Interviewer: The target is a bacterial alkyl hydroperoxide reductase subunit C/thiol specific antioxidant domain-containing protein.

Target sequence: MIGRQRRAGPIGSTATLVASLFVMAGTWGCAHAQQGGQPGVQEDQSLPPAGYGTLRQEDVSLQLRAPSVQIQIVPLHEGVIRLLATDTYTSLHRLVESRRSEIDDAASRWGTREPRVFMVTFFGLEPEARFTPDELVIASQSRLFRPLAIIPLSPLWNNQQLNQRETARALYVFDDGIRLLDPFTVEYVTVRTTAWEQILRVLERERTSVLARASAERNP

Starting minibinder: MADKDELFLQFQSVWDMYKKDEYGVSSDLIREIFEFFLERAAGLSDDEITDKVMFEAIEEFFEERR

The two are predicted to dock like this:
Amino acid sequence: MIGRQRRAGPIGSTATLVASLFVMAGTWGCAHAQQGGQPGVQEDQSLPPAGYGTLRQEDVSLQLRAPSVQIQIVPLHEGVIRLLATDTYTSLHRLVESRRSEIDDAASRWGTREPRVFMVTFFGLEPEARFTPDELVIASQSRLFRPLAIIPLSPLWNNQQLNQRETARALYVFDDGIRLLDPFTVEYVTVRTTAWEQILRVLERERTSVLARASAERNP
Amino acid sequence: MADKDELFLQFQSVWDMYKKDEYGVSSDLIREIFEFFLERAAGLSDDEITDKVMFEAIEEFFEERR
């Protein structure tokens, strides 16, 4: 019986690490006020240059697995898709532009200036799998966002039913309150994913590489 | 026929979801497989171009390269 020690693990120390994060906003604000006219990090800075990305579509995709369907969600914001390999970027860019009037109409109807557009694909995992388009929602900044519009891309979309290995795709238009540079959650009925947090790190690394590649091309 | 860019994106999603792990090859081949699919689909109407046709094209592509 002797020779096994129980450790009351120091799991309480986790709270100490988290507490440090609450001071960040105040410190940032003070530093900015002192600098005045030197905004070192601009939120409107700056789309990465197109044509230098190497990511695959799956590298920027969120996945949700429900009992009868799987769902792929791809953000189509230029700050994301310019980090993809050029042929995939070009196709996604053209897809958005081909539906620009429908996207802008939805945005205007709801008073949104910079709508967040996502390509959403449902995949059938079994015969007669039903899906419910309106149940795909996004939680961002403690707010729940429902799609403002859904623009079908597939003939099967309006059936809301797929056989195994069938797909249906649409563009989902959301309000610009969703912050793509922050973690968000995608939810469908009872399933959810927070994997965007991990994808953000991939995007930040690729953005740095894209900027370096573009700079190297200018200064060979 | 549906726009070629939309077909490519659909084809890529079919590959990523259903076929990538089965054949285990890099996505660099996906454009070549897509062009093979387009040749096989050339005489088909939009209603005849289905996910099944895409699956069959992927399978045929690899069967010929065995």
């Amino acid at each position: 019986m002797i020779g096994r020690q129980r450790r009351a693990g120091p799991i309480g120390s986790t709270a100490t690490l988290v507490a440090s994060l609450f001071v960040m906003a105040g410190t940032w604000g003070c530093a900015h006020a002192q600098q005045g006219g030197q905004p070192g990090v601009q939120e409107d800075q700056s789309l990465p240059p197109a044509g230098y990305g190497t990511l695959r579509q799956e590298d920027v995709s969120l996945q949700l697995r429900a009992p009868s369907v799987q769902i792929q969600i791809v953000p189509l914001h230029e700050g994301v898709i310019r980090l993809l390999a050029t042929d995939t970027y070009t196709s996604l860019h053209r897809l958005v532009e081909s539906r620009r009037s429908e996207i802008d109409d939805a945005a205007s109807r709801w008073g949104t200036r910079e709508p967040r557009v996502f390509m959403v694909t449902f995949f059938g995992l079994e015969p007669e799998a039903r899906f419910t388009p309106d149940e795909l929602v996004i939680a961002s900044q403690s707010r729940l966002f429902r799609p403002l519009a859904i623009i079908p891309l597939s003939p099967l979309w309006n059936n809301q039913q797929l056989n195994q290995r069938e797909t249906a795709r649409a563009l989902y238009v959301f309000d610009d309150g969703i912050r793509l540079l922050d973690p968000f959650t995608v939810e469908y009925v009872t399933v959810r994913t927070t994997a965007w947090e991990q994808i953000l790190r991939v995007l930040e690394r690729e953005r740095t590489s894209v900027l370096a590649r573009a700079s190297a091309e200018r200064n060979p | 026929m549906a726009d070629k860019d939309e077909l490519f994106l659909q084809f890529q999603s079919v590959w990523d979801m259903y076929k990538k792990d089965e054949y285990g090859v890099s996505s660099d081949l996906i454009r070549e497989i897509f062009e093979f699919f387009l040749e096989r689909a050339a005489g088909l109407s939009d209603d005849e171009i289905t996910d099944k046709v895409m699956f069959e094209a992927i399978e045929e592509f690899f069967e010929e390269r065995r």

Designer: All structures and binding effects here are computational predictions, with no experimental measurements behind them.

Interviewer: The first mutant changes the binder's Gln10 to His and Phe55 to Ile. What happens?

Designer: Predicted binding is improved, and both mutations are kept. In helix 1, Gln10 only grazes the target's Thr167 and Arg169, whereas His10 hydrogen-bonds to the threonine and rests against the arginine. In helix 3, Ile55 preserves the contact with target Arg165. The histidine's polar ring plausibly helps, but the two mutations cannot be separated.

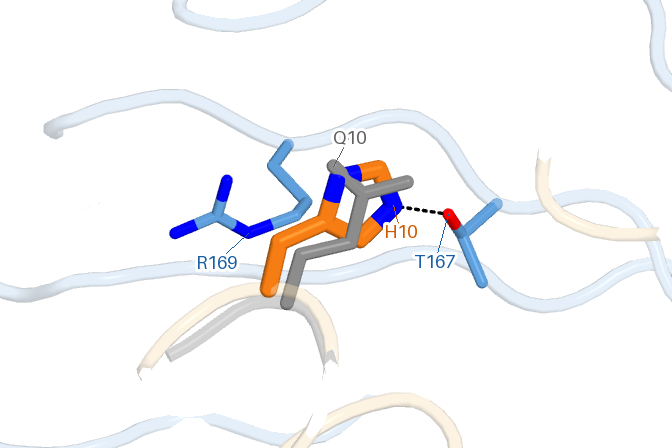
Gln10 to His beside target Thr167 and Arg169, with the old side chain gray, the new one orange and target residues blue. Dashes in these pictures mark polar contacts in a single prediction; a bond that most other predictions lack is treated as absent in the text.

Interviewer: What about Asp16 to Tyr with Met17 to Gln, in helix 1?

Designer: Predicted affinity falls sharply, and the binder has no reliable placement. Asp16 normally hydrogen-bonds to target Gln57 and Gln72, while Met17 lies across target Gln70, Gln72, Thr121 and Phe123. A bulky ring could disrupt those bonds, or a polar amide could suit that patch poorly.

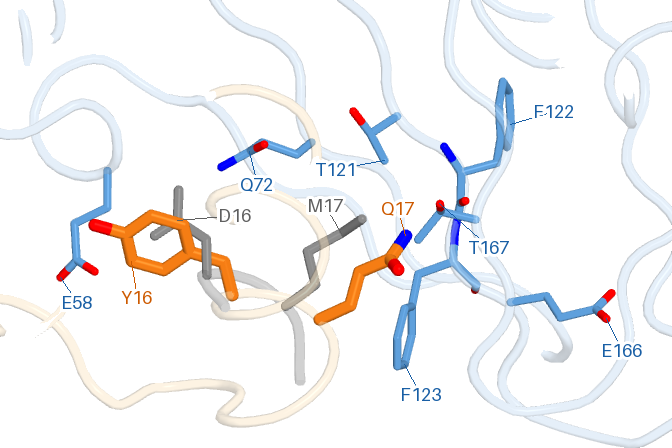
Asp16 to Tyr and Met17 to Gln, overlaid on the earlier pose near target Glu58, Gln72, Thr121 and Phe123.

Interviewer: And Gln12 to Thr with Val14 to Lys, in the same helix?

Designer: Predicted binding is much weaker, again without a dependable pose. Threonine may be too short to replace Gln12's hydrogen bond to target Gln57. Val14 only brushes target Thr167, but a long, charged lysine could disturb the binder's own packing.

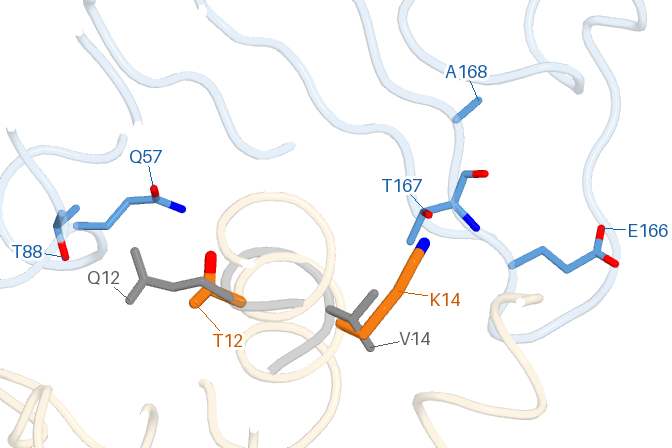
Gln12 to Thr and Val14 to Lys, overlaid on the earlier pose near target Gln57, Thr88 and Thr167.

Interviewer: What does Ser13 to Leu do alone?

Designer: It is predicted to destabilize the complex severely, leaving the pose uncertain. Ser13, in helix 1, hydrogen-bonds to target Gln57 and Gln72 and sits against Thr121. Leucine has no hydroxyl and is probably too large for this polar spot.

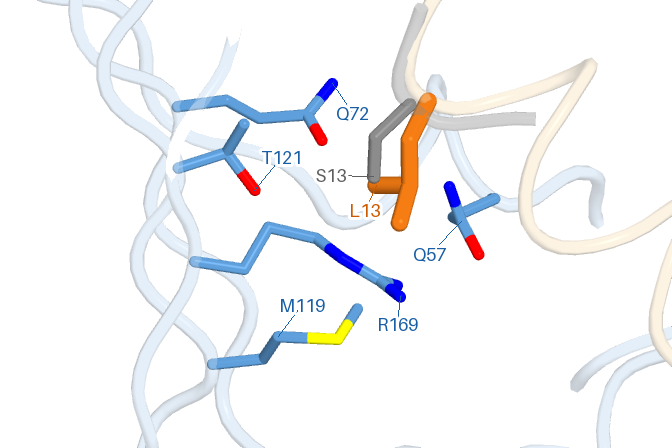
Ser13 to Leu among target Gln57, Gln72, Met119, Thr121 and Arg169.

Interviewer: How about Met17 to Leu with Lys19 to Phe?

Designer: Predicted binding is greatly reduced. Leu17 keeps contact with target Gln70 and Phe123 but loses Gln72 and Thr121. Position 19, in a loop, makes no lasting contact with the target either way. This pair alone cannot show which mutation is responsible.

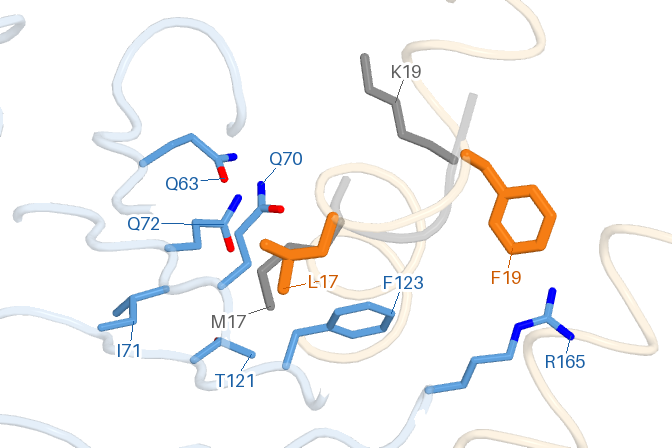
Met17 to Leu and Lys19 to Phe, with target Gln70, Gln72, Thr121, Phe123 and Arg165.

Interviewer: And Met17 to Leu with Ser26 to Thr?

Designer: Predicted affinity rises, so both join the best design so far. Here Leu17 covers the same target residues as methionine, and Thr26, in the loop, just reaches target Arg56. Some contacts lapse, including the salt bridge from binder Glu6 to target Arg99. Since leucine is tolerated, Phe19 becomes the likelier cause of the previous drop.

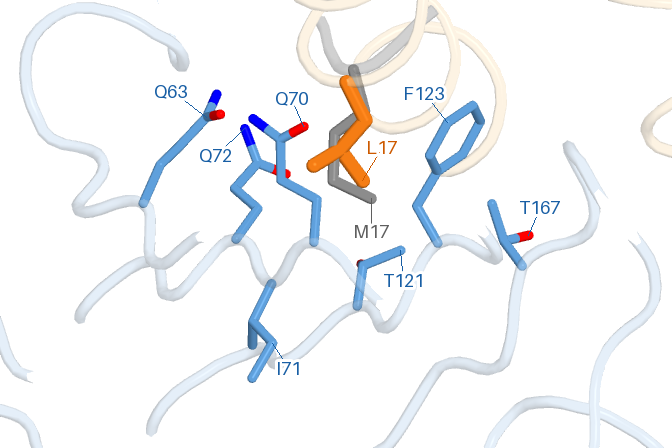
Met17 to Leu against target Gln70, Gln72, Thr121 and Phe123.

Interviewer: What comes of Asp28 to Glu, in helix 2?

Designer: Predicted binding is stronger, and Glu28 is carried forward. Neither side chain engages the target, so the effect seems indirect, perhaps because glutamate favors helices more than aspartate does. Elsewhere, binder Val25 gains a backbone hydrogen bond with target Arg56.

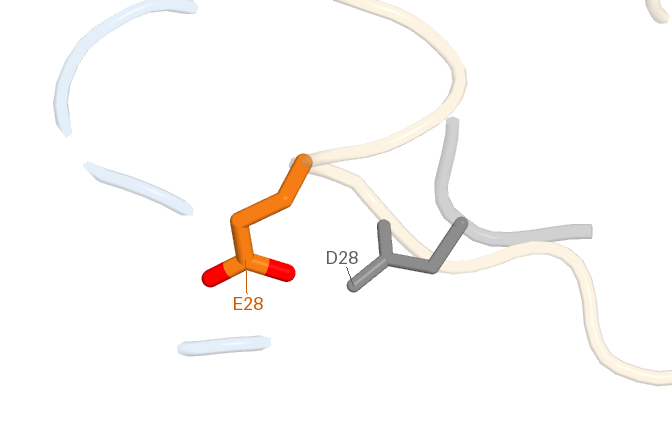
Asp28 to Glu, with the old binder overlaid on the new pose and no target residue close enough to draw.

Interviewer: What about Phe8 to Val, Tyr18 to Phe and Lys20 to Asp together?

Designer: Predicted affinity falls steeply. In helix 1, Val8 loses the ring's contacts with target Asp87 and Thr88, while Phe18 keeps target Arg165 and adds Phe123. In the loop, Asp20 hydrogen-bonds to target Gln63, but puts a negative charge where lysine skirted target Glu58. The lost ring or the reversed charge could be responsible.

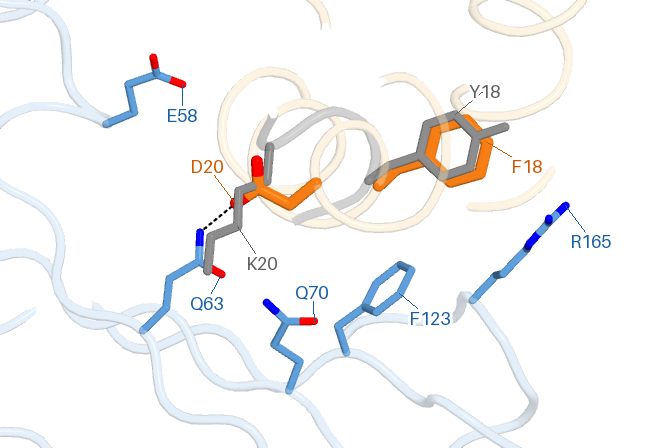
Tyr18 to Phe and Lys20 to Asp near target Glu58, Gln63, Phe123 and Arg165.

Interviewer: And Glu64 to Gln, in helix 3?

Designer: Predicted binding is essentially unchanged, so Glu64 stays. Neither residue holds a contact with the target, which may be why the charge matters little.

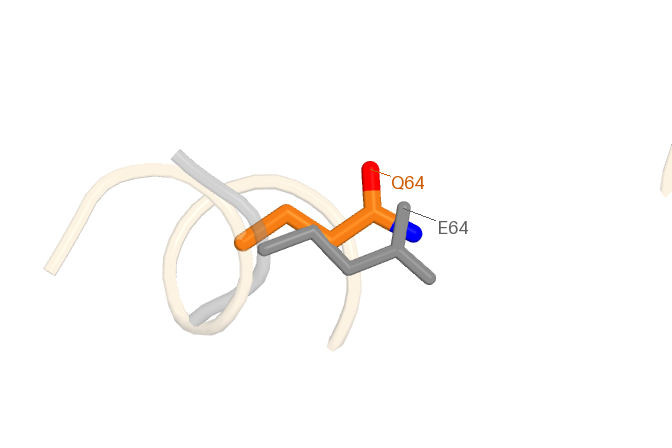
Glu64 to Gln, with no target residue close enough to draw.

Interviewer: How does Met1 to Gln with Leu9 to Tyr fare?

Designer: Predicted binding is weaker. Gln1 loses a faint terminal contact with target Arg94. Leu9, in helix 1, nestles against target Ser91, Leu92 and Leu95. Tyrosine keeps these and reaches Met119 and Arg169, but hydrogen bonds from binder His10 to target Thr167 and from Asp5 to the Ser91 side chain disappear. The larger ring may displace its neighbors, though it is not tested alone.

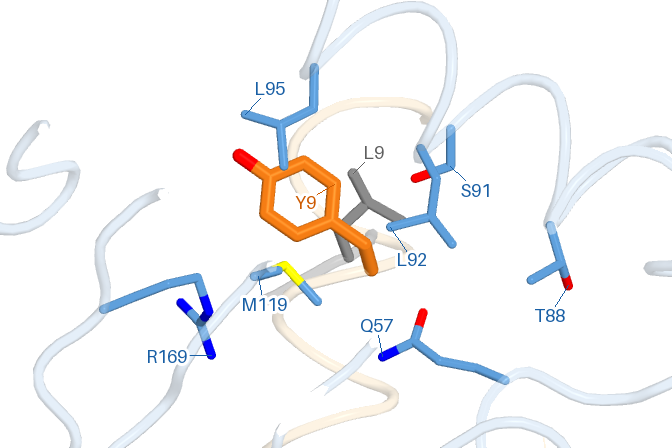
Leu9 to Tyr among target Ser91, Leu92, Leu95, Met119 and Arg169.

Interviewer: What about Val25 to Ile with Ser27 to Ala?

Designer: Predicted affinity stays about level, and neither is adopted. Loop residue 25 keeps its hydrogen bond with target Arg56, a backbone interaction that needs no particular side chain. Residue 27, in helix 2, still only skims target Thr54, Arg56 and Ala85.

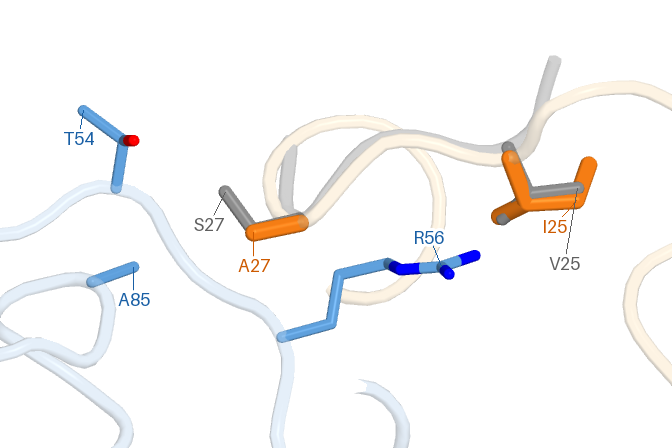
Val25 to Ile and Ser27 to Ala near target Thr54, Arg56 and Ala85.

Interviewer: And Ser27 to Ala by itself?

Designer: Predicted binding is again about the same, so serine remains. Alanine adds only a glancing contact with target Leu55, suggesting that the hydroxyl contributes little.

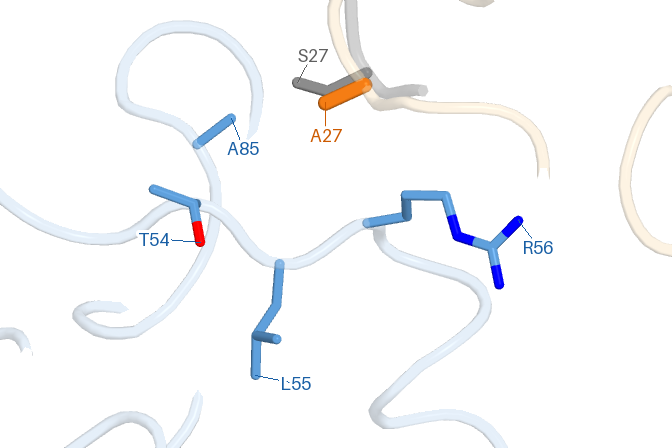
Ser27 to Ala beside target Thr54, Leu55, Arg56 and Ala85.

Interviewer: What happens with Glu6 to Arg and Asp16 to His?

Designer: The pair is predicted to destabilize the complex. In this comparison Glu6, in helix 1, touches target Leu95 and pairs with Arg99; arginine loses both and brings a positive charge near target Arg169. His16 removes the like-charge encounter with target Glu58 and hydrogen-bonds to Gln63 and Gln72, but loses Gln57. Either mutation could account for the decline.

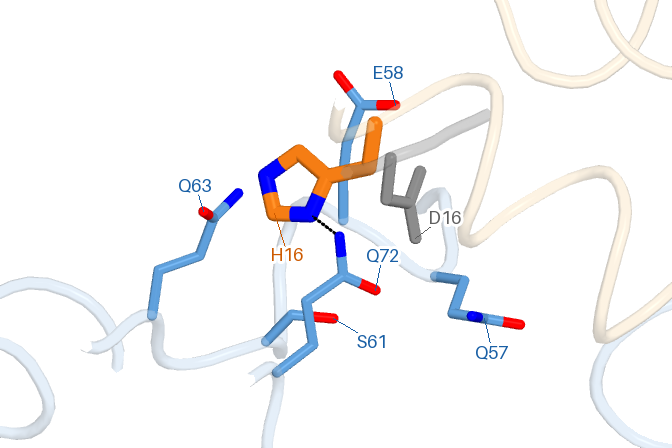
Asp16 to His among target Gln57, Glu58, Gln63 and Gln72.

Interviewer: And Phe8 to Asn?

Designer: Predicted binding is reduced. The ring lies against target Asp87 and Thr88, whereas asparagine merely brushes Ser91. As with valine earlier, a smaller side chain seems unable to cover this surface.

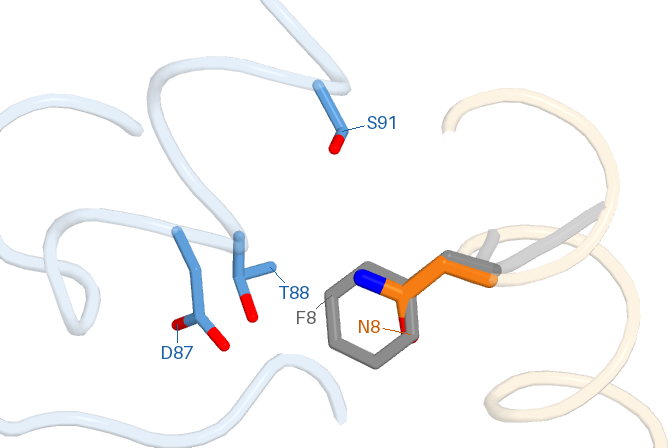
Phe8 to Asn near target Asp87, Thr88 and Ser91.

Interviewer: What about Trp15 to Phe, Ser27 to Ala and Phe61 to Tyr?

Designer: Together they are predicted to stabilize the complex, and all are kept. Phe15, in helix 1, lightly touches target Arg56, which tryptophan does not. Ala27 makes its earlier glancing contacts, and Tyr61, in helix 3, stays clear of the target. Arg56 also gains a salt bridge with binder Asp16 and contact with Val25. Ala27 is neutral alone, so the aromatic mutations are likelier contributors, though neither is isolated.

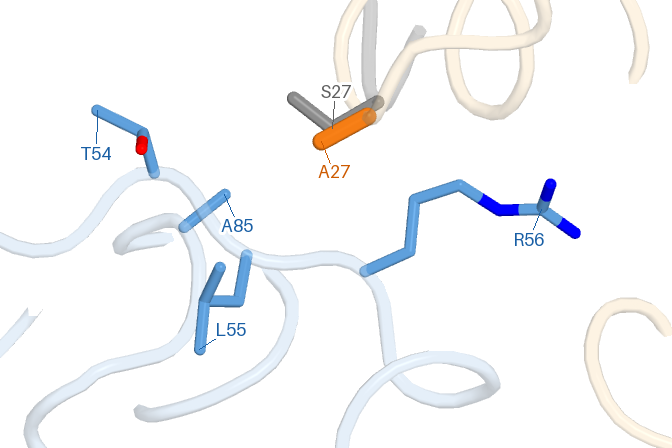
Ser27 to Ala with target Thr54, Leu55, Arg56 and Ala85.

Interviewer: Which design is best overall?

Designer: That last mutant, whose predicted binding is much stronger than the starting design's. It carries His10, Phe15, Leu17, Thr26, Ala27, Glu28, Ile55 and Tyr61.

Final sequence: MADKDELFLHFQSVFDLYKKDEYGVTAELIREIFEFFLERAAGLSDDEITDKVMIEAIEEYFEERR

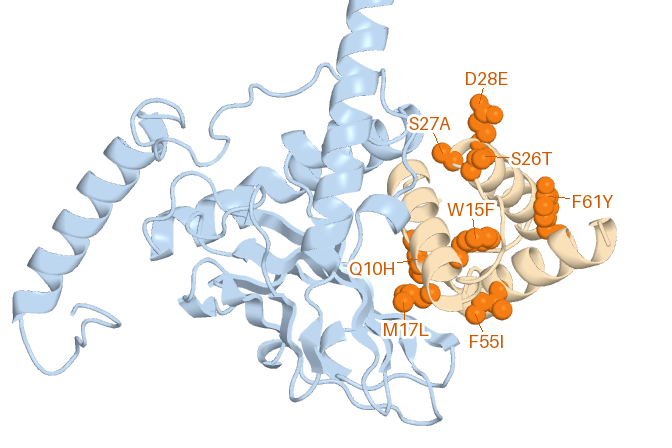
The whole final complex, with the target pale blue, the binder pale orange and side chains that differ from the start as orange spheres.

Interviewer: What does this target want from a binder?

Designer: The predictions favor an interface carried by helix 1. The clearest preferences are a small hydrogen-bonding residue at binder position 13, facing target Gln57 and Gln72, and a large hydrophobic ring at 8, against target Asp87. Evidence from combined mutations supports medium-sized hydrophobic residues at 9, by target Leu92 and Leu95, and at 17, by Phe123. It also supports polar Gln12 and Asp16 near target Gln57, and His10 at Thr167.

Around that helix, the model retains binder Arg31 paired with target Asp87, Asp51 bonded to Thr167, and Ile55 against Arg165. The predictions argue against enlarging Ser13 or shrinking Phe8 and, less certainly, against bulky rings at 9, 16 or 19 and charge reversals at 6 or 20.